Biochemist: The target is a bacterial Gcp-like domain-containing protein: MYLLIDITPREGFNIVCFEPDKTGTFFIDEKYFPGNTDRLLHAMKEFVGEQGTEFKKLKGLAMSAGGSFTATRTASVLINTIGQIHNLVVAFVPGGDLIKGAHQALTRQKGFKPIAPSYAREPNITLAKKKV

The starting design is a 72-residue minibinder: NPEEERAERIIELLYELAIAVNRGDRRRAEELVREVEREARGRYPYGADAARQILEDGDGELYARIFRQFLQ

The two are predicted to dock like this:
């Protein structure tokens, strides 16, 4: 099972689980959680538990772009922390078809490598190179 | 479970680091970064990266809110 955190909604977030089927599409289940990302980890644990599994058994864990600064920083740090702890492949999906993009990114990589936020410009002094 | 205990200790240190940064306690924050780096010992390289990110970013309030989620 793959997990995707969709932070594109303005007043909440979606948590999506998916698996590829044999026809090149996906089995998908998702849940919307209203409110800010202070409860994001709890929502992730709850949803993954409802699917009958746990973080360490995930095939990969991705997040969308398109959220607020706070939602993006929170999700990326949570995903990187969970991924490091459980040695999961993690990914950031910049746009387009989120589920297909997440699947492609999560299957291309062979181990945990932390993702960086897509809004790389901070109020600090700009140095030579910054990456998303 | 020793691996889970290590992860829990690192998360607790990251939370305390965020609190120290939020208070402007630079000396304590730098001590906590070294503690995370020692505890990680190459096994949890993102833990050490996160500690440095918290110190350099300086947004202790946000990181405290993030890591508090793991402690509940």
């Amino acid at each position: 099972m793959y997990l995707l955190i969709d932070i594109t909604p303005r007043e909440g977030f979606n948590i999506v689980c998916f698996e590829p089927d044999k026809t090149g599409t996906f089995f998908i289940d998702e849940k919307y959680f209203p409110g800010n990302t202070d409860r994001l980890l709890h929502a992730m644990k709850e949803f993954v538990g409802e699917q009958g599994t746990e973080f360490k058994k995930l095939k990969g864990l991705a997040m969308s772009a398109g959220g607020s600064f706070t939602a993006t920083r929170t999700a990326s740090v949570l995903i990187n922390t969970i991924g490091q702890i459980h040695n999961l492949v993690v990914a950031f999906v910049p746009g387009g078809d989120l589920i297909k993009g997440a699947h492609q990114a999560l299957t291309r990589q062979k181990g945990f490598k932390p993702i960086a936020p897509s809004y790389a410009r901070e109020p600090n002094i700009t140095l030579a190179k910054k990456k998303v | 479970n020793p691996e889970e205990e290590r992860a829990e200790r690192i998360i607790e240190l990251l939370y305390e680091l965020a609190i120290a940064v939020n208070r402007g306690d630079r000396r304590r924050a730098e001590e906590l970064v070294r503690e995370v780096e020692r505890e990680a010992r190459g096994r949890y390289p993102y833990g050490a990266d996160a500690a440095r990110q918290i110190l350099e970013d300086g947004d202790g309030e946000l990181y405290a809110r993030i890591f508090r989620q793991f402690l509940q």

How does it sit?

Structural biologist: Every structure and outcome here is a computational prediction, and none comes from an assay. The binder's fourth helix lies along the target helix running from Arg73 to Ile82 and also reaches the target's Asp38 and Leu41. The start of the binder's third helix settles near the target's Gln84.

Biochemist: The first candidate is I66M. The binder's Ile66 rests against the target's Arg73, Thr74, Val77 and Leu78. Where does it land relative to the start?

Structural biologist: Far below it in the predictions, with no reliable placement on the target. Methionine is hydrophobic too, but its long, flexible chain probably fits this patch less snugly than compact isoleucine.

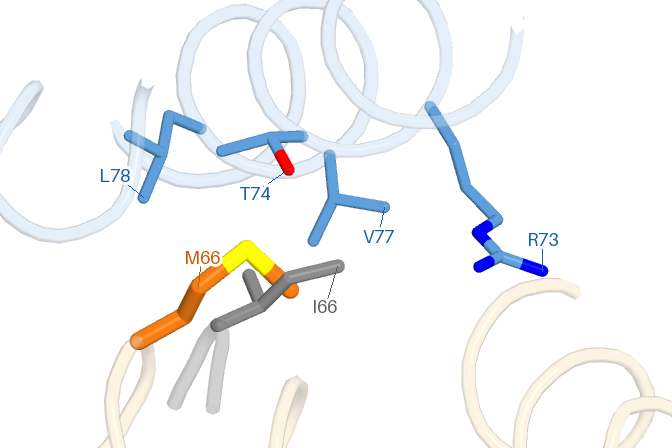
I66M near the target's Arg73, Thr74, Val77 and Leu78, with the old side chain gray, the new one orange and target residues blue. Throughout, dashed lines are the polar contacts of just the one model drawn; the description keeps to bonds found in a majority of the models.

Biochemist: The binder's Leu62 leans on the target's Arg73. If we make L62R, do we lose affinity?

Structural biologist: Yes, predicted affinity falls steeply, and no convincing complex emerges. A positive charge beside Arg73 would plausibly be repelled.

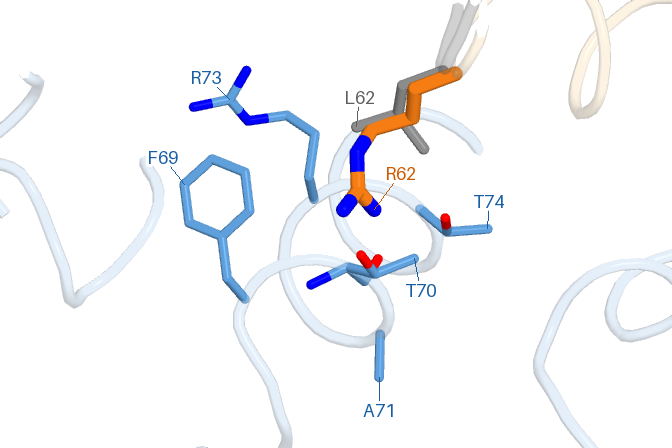
L62R overlaid on the earlier pose, near the target's Thr70, Arg73 and Thr74.

Biochemist: Tyr44, in a binder loop, touches the target's Gln84. With Y44F, is binding tightened or loosened?

Structural biologist: Tightened, by the look of the model. Phe44 keeps Gln84 and also reaches the target's Ile85, a greasy neighbor that may suit a ring without a hydroxyl. This becomes the parent sequence, the best so far and the base for further substitutions.

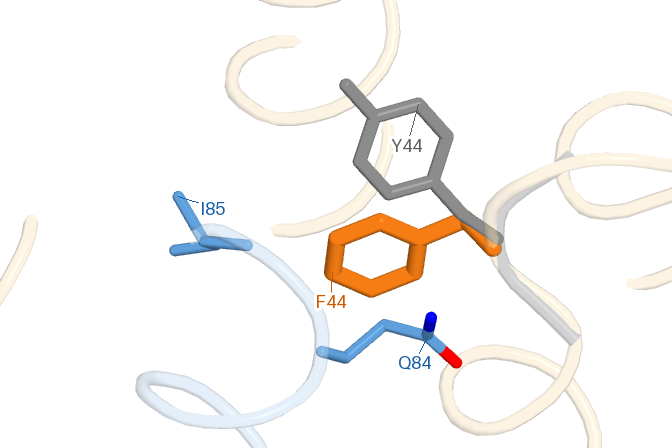
Y44F beside the target's Gln84 and Ile85.

Biochemist: Next is Y46I/R65F. The binder's Tyr46 contacts the target's Asn80, Thr81, Gln84, Phe112 and Pro114, while its Arg65 forms a salt bridge with the target's Asp38. Where does this land?

Structural biologist: Far below the parent sequence, with no trustworthy pose predicted. A broad aromatic contact and a charge pair disappear together, so either or both could be responsible.

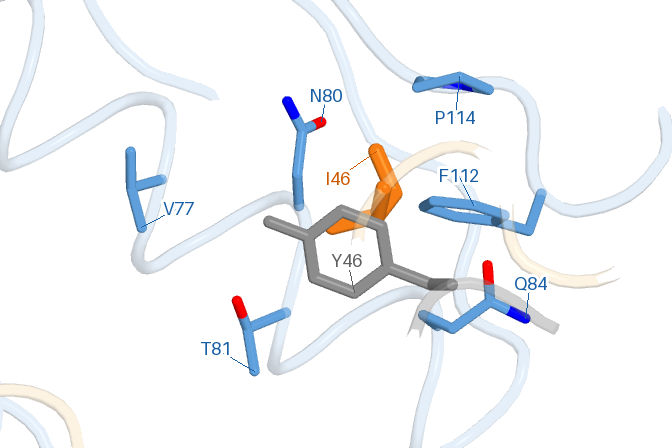
Y46I near the target's Asn80, Thr81, Gln84, Phe112 and Pro114.

Biochemist: Back to the binder's Leu62, against the target's Arg73. Does L62F cost us affinity?

Structural biologist: Yes, a great deal, as modelled. Phe62 touches the target's Arg73, Thr74 and Val77, but the binder shifts, and its Tyr63 loses a hydrogen bond to Arg73. The ring seems too bulky for the original seating.

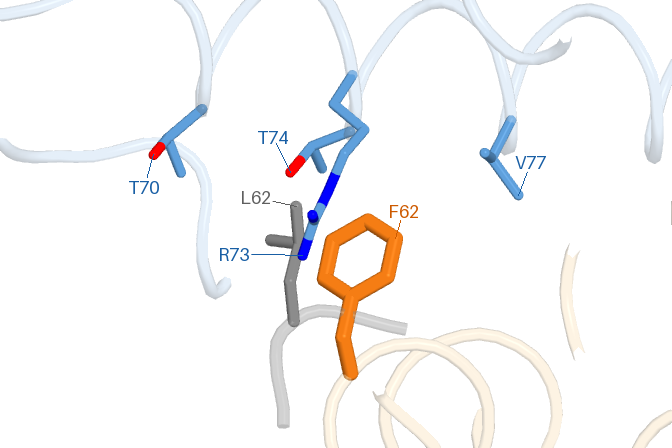
L62F among the target's Thr70, Arg73, Thr74 and Val77.

Biochemist: Asp57, in the binder's third helix, makes a salt bridge with the target's Arg73. Does D57E tighten or loosen binding?

Structural biologist: Seemingly neither, in the prediction. Glutamate makes the same bridge, so the extra methylene appears tolerated. The parent sequence keeps Asp57.

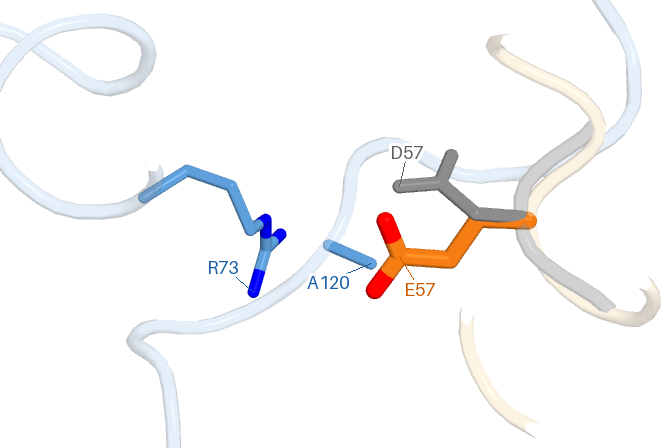
D57E in overlay, near the target's Arg73 and Ala120.

Biochemist: Consider F44L/F70A. The binder's Phe44 meets the target's Gln84 and Ile85, and its Phe70 nestles among Leu41, Leu78, Thr81 and Ile82. How does this compare?

Structural biologist: It is predicted far below the parent sequence and has no dependable pose. Alanine would leave that hydrophobic pocket largely empty, a likely cause, though I can't separate it from F44L.

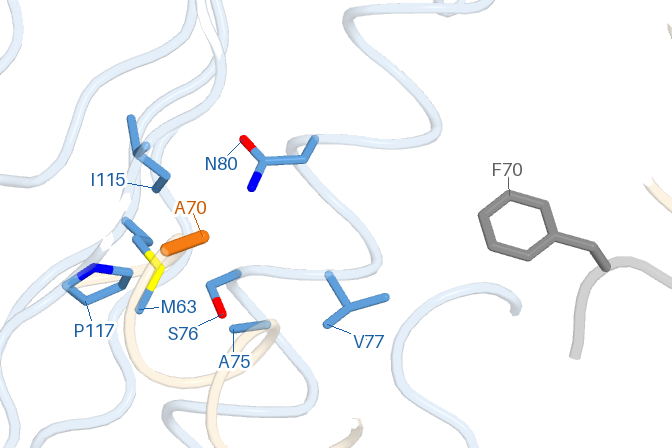
F70A overlaid on the earlier pose, with the target's Ser76, Val77 and Asn80 among the residues drawn.

Biochemist: Gly47, in the binder's third helix, has no lasting target contact, and Asp57 pairs with the target's Arg73. With G47L/D57E, do we lose affinity?

Structural biologist: No, we are predicted to gain it. Leu47 lies against the target's Thr81, and its backbone hydrogen-bonds to Gln84, while Glu57 keeps the bridge. The binder's Ala7 now meets the target's Ile85, though its Pro45 and Tyr46 lose packing against Gln84. Since D57E alone changed little, leucine probably helps by covering surface that glycine left bare. Both substitutions enter the parent sequence.

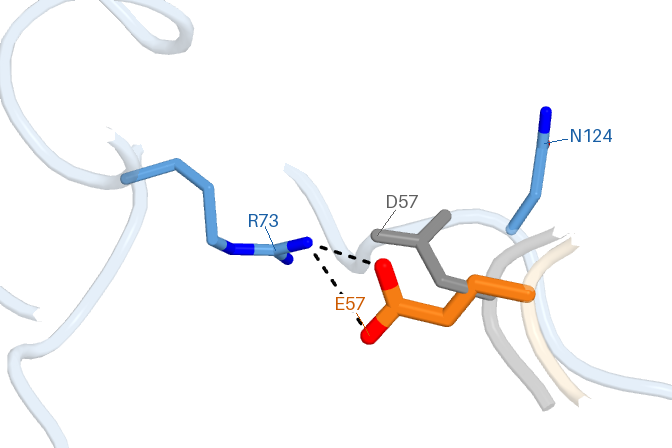
D57E beside the target's Arg73 and Asn124.

Biochemist: Ile11, in the binder's first helix, contacts the target's Thr81, and its Pro45 only grazes Gln84. Is binding tighter or looser with I11S/P45L?

Structural biologist: Much looser, in the model. Neither new residue holds a contact, the binder shifts, and its Ile66 loses the target's Leu78. Lost hydrophobic bulk, lost proline rigidity or both could explain it.

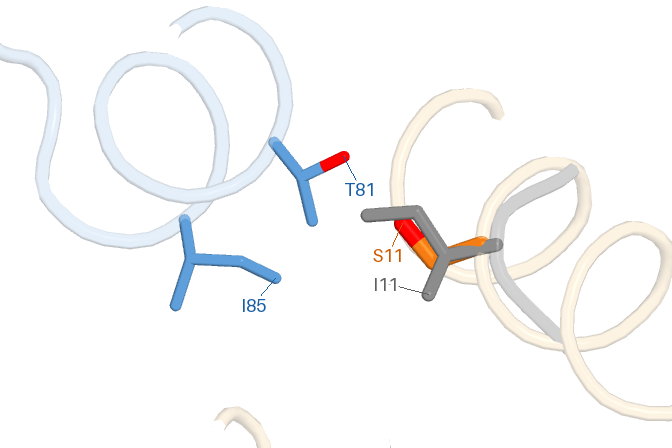
I11S in overlay, near the target's Thr81 and Ile85.

Biochemist: Where does I66F land, given that the binder's Ile66 touches the target's Arg73, Thr74, Val77 and Leu78?

Structural biologist: Far below the parent sequence, computationally. Phe66 keeps the others but misses Leu78. Together with the methionine result, that suggests this site selects for shape as well as hydrophobicity.

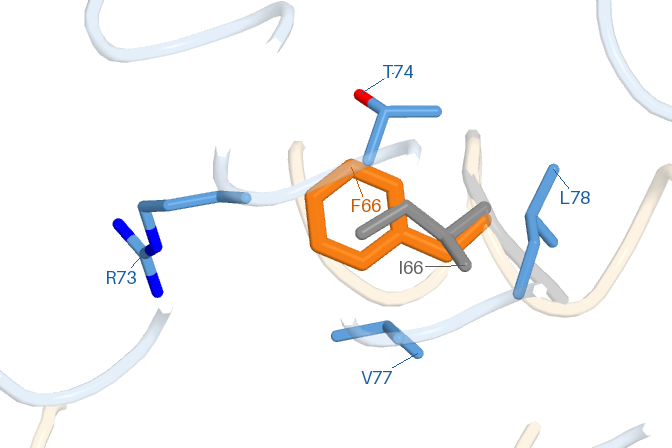
I66F against the target's Arg73, Thr74, Val77 and Leu78.

Biochemist: The binder's Glu57 bridges to the target's Arg73. If we go back with E57D, do we lose affinity?

Structural biologist: No, predicted affinity is about the same, and the bridge persists. This candidate carries Leu47 without Glu57, so it points to G47L as the source of the earlier gain. The parent sequence retains Glu57.

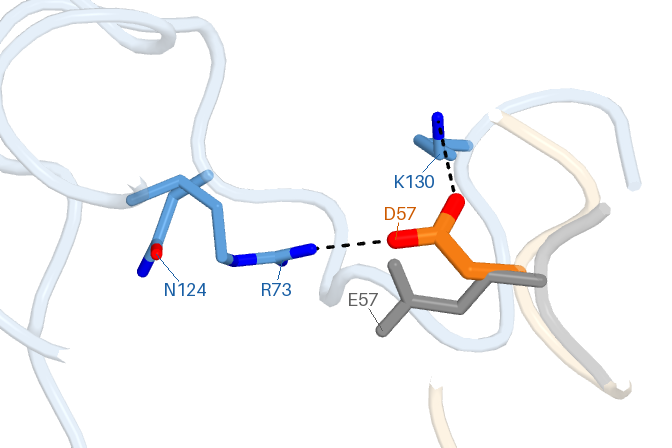
E57D near the target's Arg73, Asn124 and Lys130.

Biochemist: Does L62I, replacing the binder leucine that rests on the target's Arg73, tighten or loosen binding?

Structural biologist: Neither, as far as the model shows. Ile62 touches Arg73 and also the target's Thr70. A nonpolar side chain of equal size apparently does the same job, and the parent sequence is unchanged.

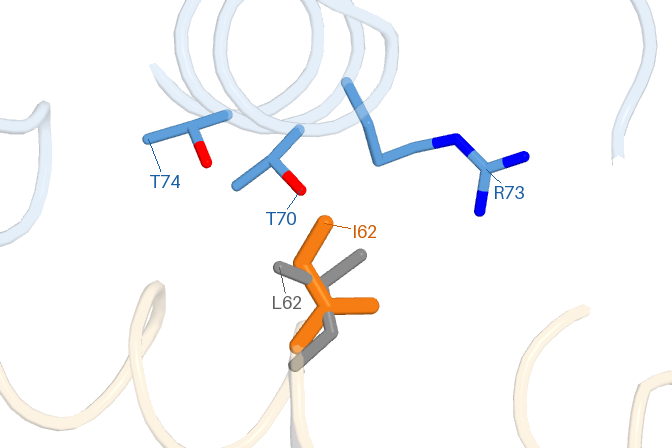
L62I beside the target's Thr70, Arg73 and Thr74.

Biochemist: Now L47H/F67I. The binder's Leu47 contacts the target's Thr81 and Gln84, and its Phe67 covers Val77. Where does that fall?

Structural biologist: Far below the parent sequence, with no credible complex predicted. Histidine brings polarity to a packing site and isoleucine offers less surface than phenylalanine, but their effects can't be told apart.

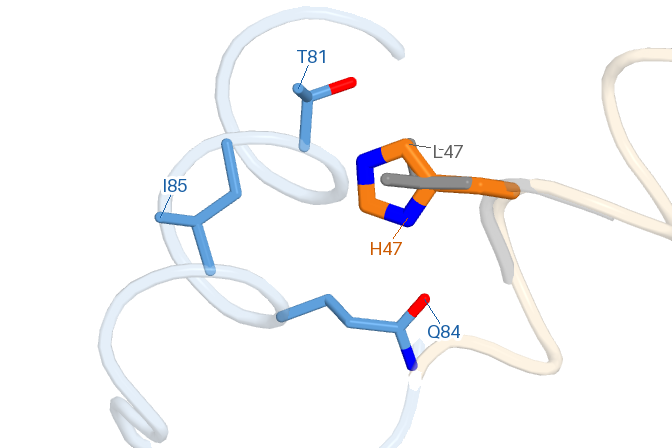
L47H overlaid on the earlier pose, near the target's Thr81, Gln84 and Ile85.

Biochemist: With L62V, again at the binder's leucine against the target's Arg73, do we lose affinity?

Structural biologist: Yes, computed affinity drops sharply. The binder adopts another pose, where Val62 has no stable contact. Valine is probably too short, phenylalanine too large and arginine unsuitably charged, leaving a narrow window around leucine and isoleucine.

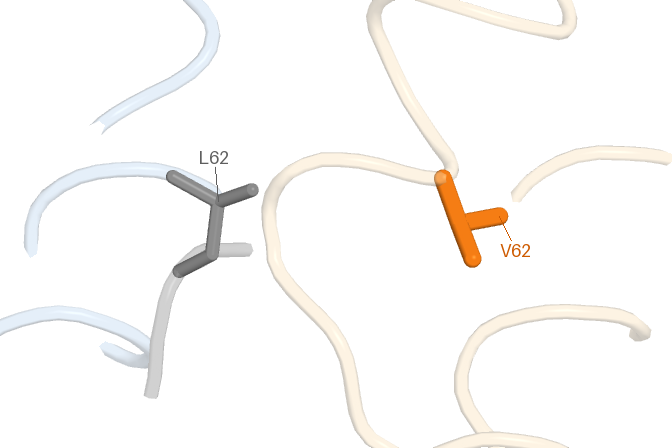
L62V in overlay, with no target residue close enough to draw.

Biochemist: In the binder's first helix, Pro2 makes no regular target contact and Glu4 just brushes the target's Lys56 and His86. Does P2A/E4D tighten or loosen binding?

Structural biologist: It loosens it greatly, by prediction. Asp4 forms a salt bridge with Lys56, but in a different pose, and Ala2 stays clear of the target. The contacts don't explain so large a loss.

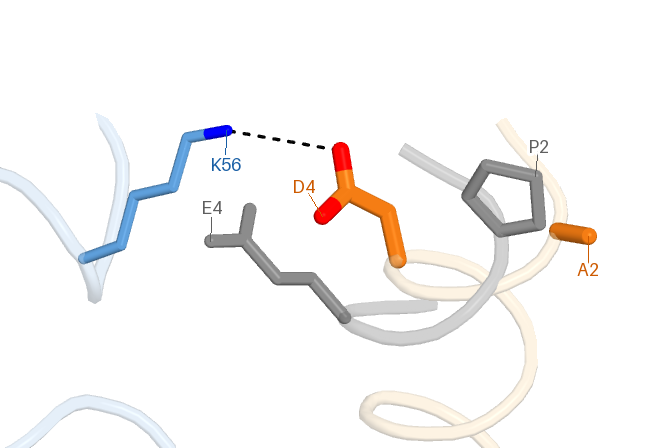
P2A/E4D in overlay, with the target's Lys56.

Biochemist: Where does E57A land? The binder's Glu57 is the salt-bridge partner of the target's Arg73.

Structural biologist: Far below the parent sequence, in the model. Ala57 makes no lasting contact, and the binder sits differently. Since either acid serves here, the negative charge appears to be what matters.

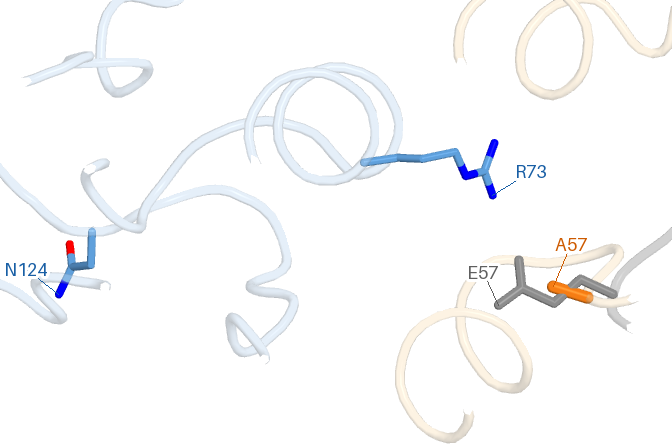
E57A near the target's Arg73 and Asn124.

Biochemist: The binder's Gln69 hydrogen-bonds to the target backbone at Thr37, Asp38, Leu40 and Leu41, and lies against Asp38 and Leu41. Do we lose affinity with Q69Y?

Structural biologist: Yes, the predicted loss is large. Tyr69 keeps only the packing against Leu41. Glutamine's amide can both donate and accept hydrogen bonds in a tight space, which tyrosine presumably can't reproduce. New contacts from the binder's Tyr63 and Phe70 don't compensate.

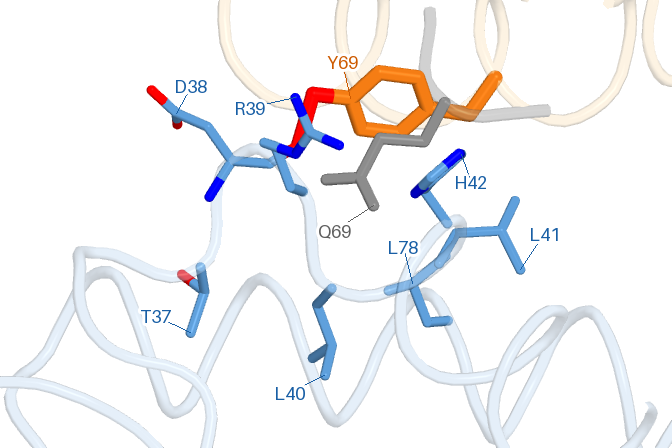
Q69Y beside the target's Thr37, Asp38, Leu40 and Leu41.

Biochemist: The binder's Pro45 only skims the target's Gln84. With P45D, is binding tightened or loosened?

Structural biologist: Considerably loosened, by the look of the prediction. The pose changes, and Asp45 holds no contact. Both candidates lacking this proline fare poorly, so it may shape the start of the third helix, though the contacts can't establish that.

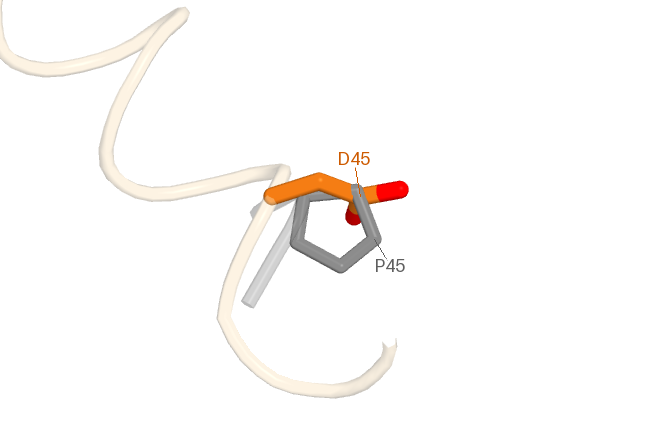
P45D in overlay, with no target residue near enough to draw.

Biochemist: Which design comes out best overall?

Structural biologist: The one carrying Y44F/G47L/D57E: NPEEERAERIIELLYELAIAVNRGDRRRAEELVREVEREARGRFPYLADAARQILEEGDGELYARIFRQFLQ

It is predicted to bind far better than the start, with a confidently modelled interface. That model also pairs the binder's Glu56 with the target's Lys129, while Phe44 touches only Gln84.

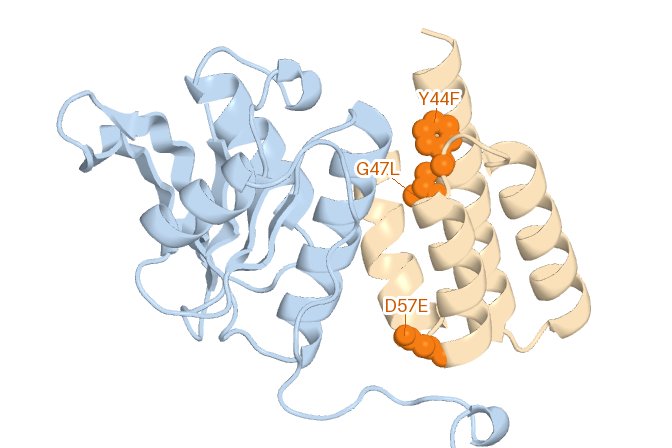
The final complex, with the target pale blue, the binder pale orange and side chains that differ from the start as orange spheres.

Biochemist: So what does this target want from a binder?

Structural biologist: The predictions favor well-fitted nonpolar side chains along its helix: isoleucine at binder position 66, leucine or isoleucine at 62, leucine at 47 against the target's Thr81, and phenylalanine at 44 by Gln84. They also favor an acid at 57 for the target's Arg73, glutamine at 69 for the backbone around Asp38, and proline at 45.

The binder's Ile11, Tyr46, Arg65, Phe67 and Phe70 also carry the interface and look worth keeping, although each was replaced only alongside another substitution. The predictions argue against changing size or adding positive charge at 62, methionine or phenylalanine at 66, removing the acid at 57, and trading the hydrogen bonds of Gln69 for aromatic bulk.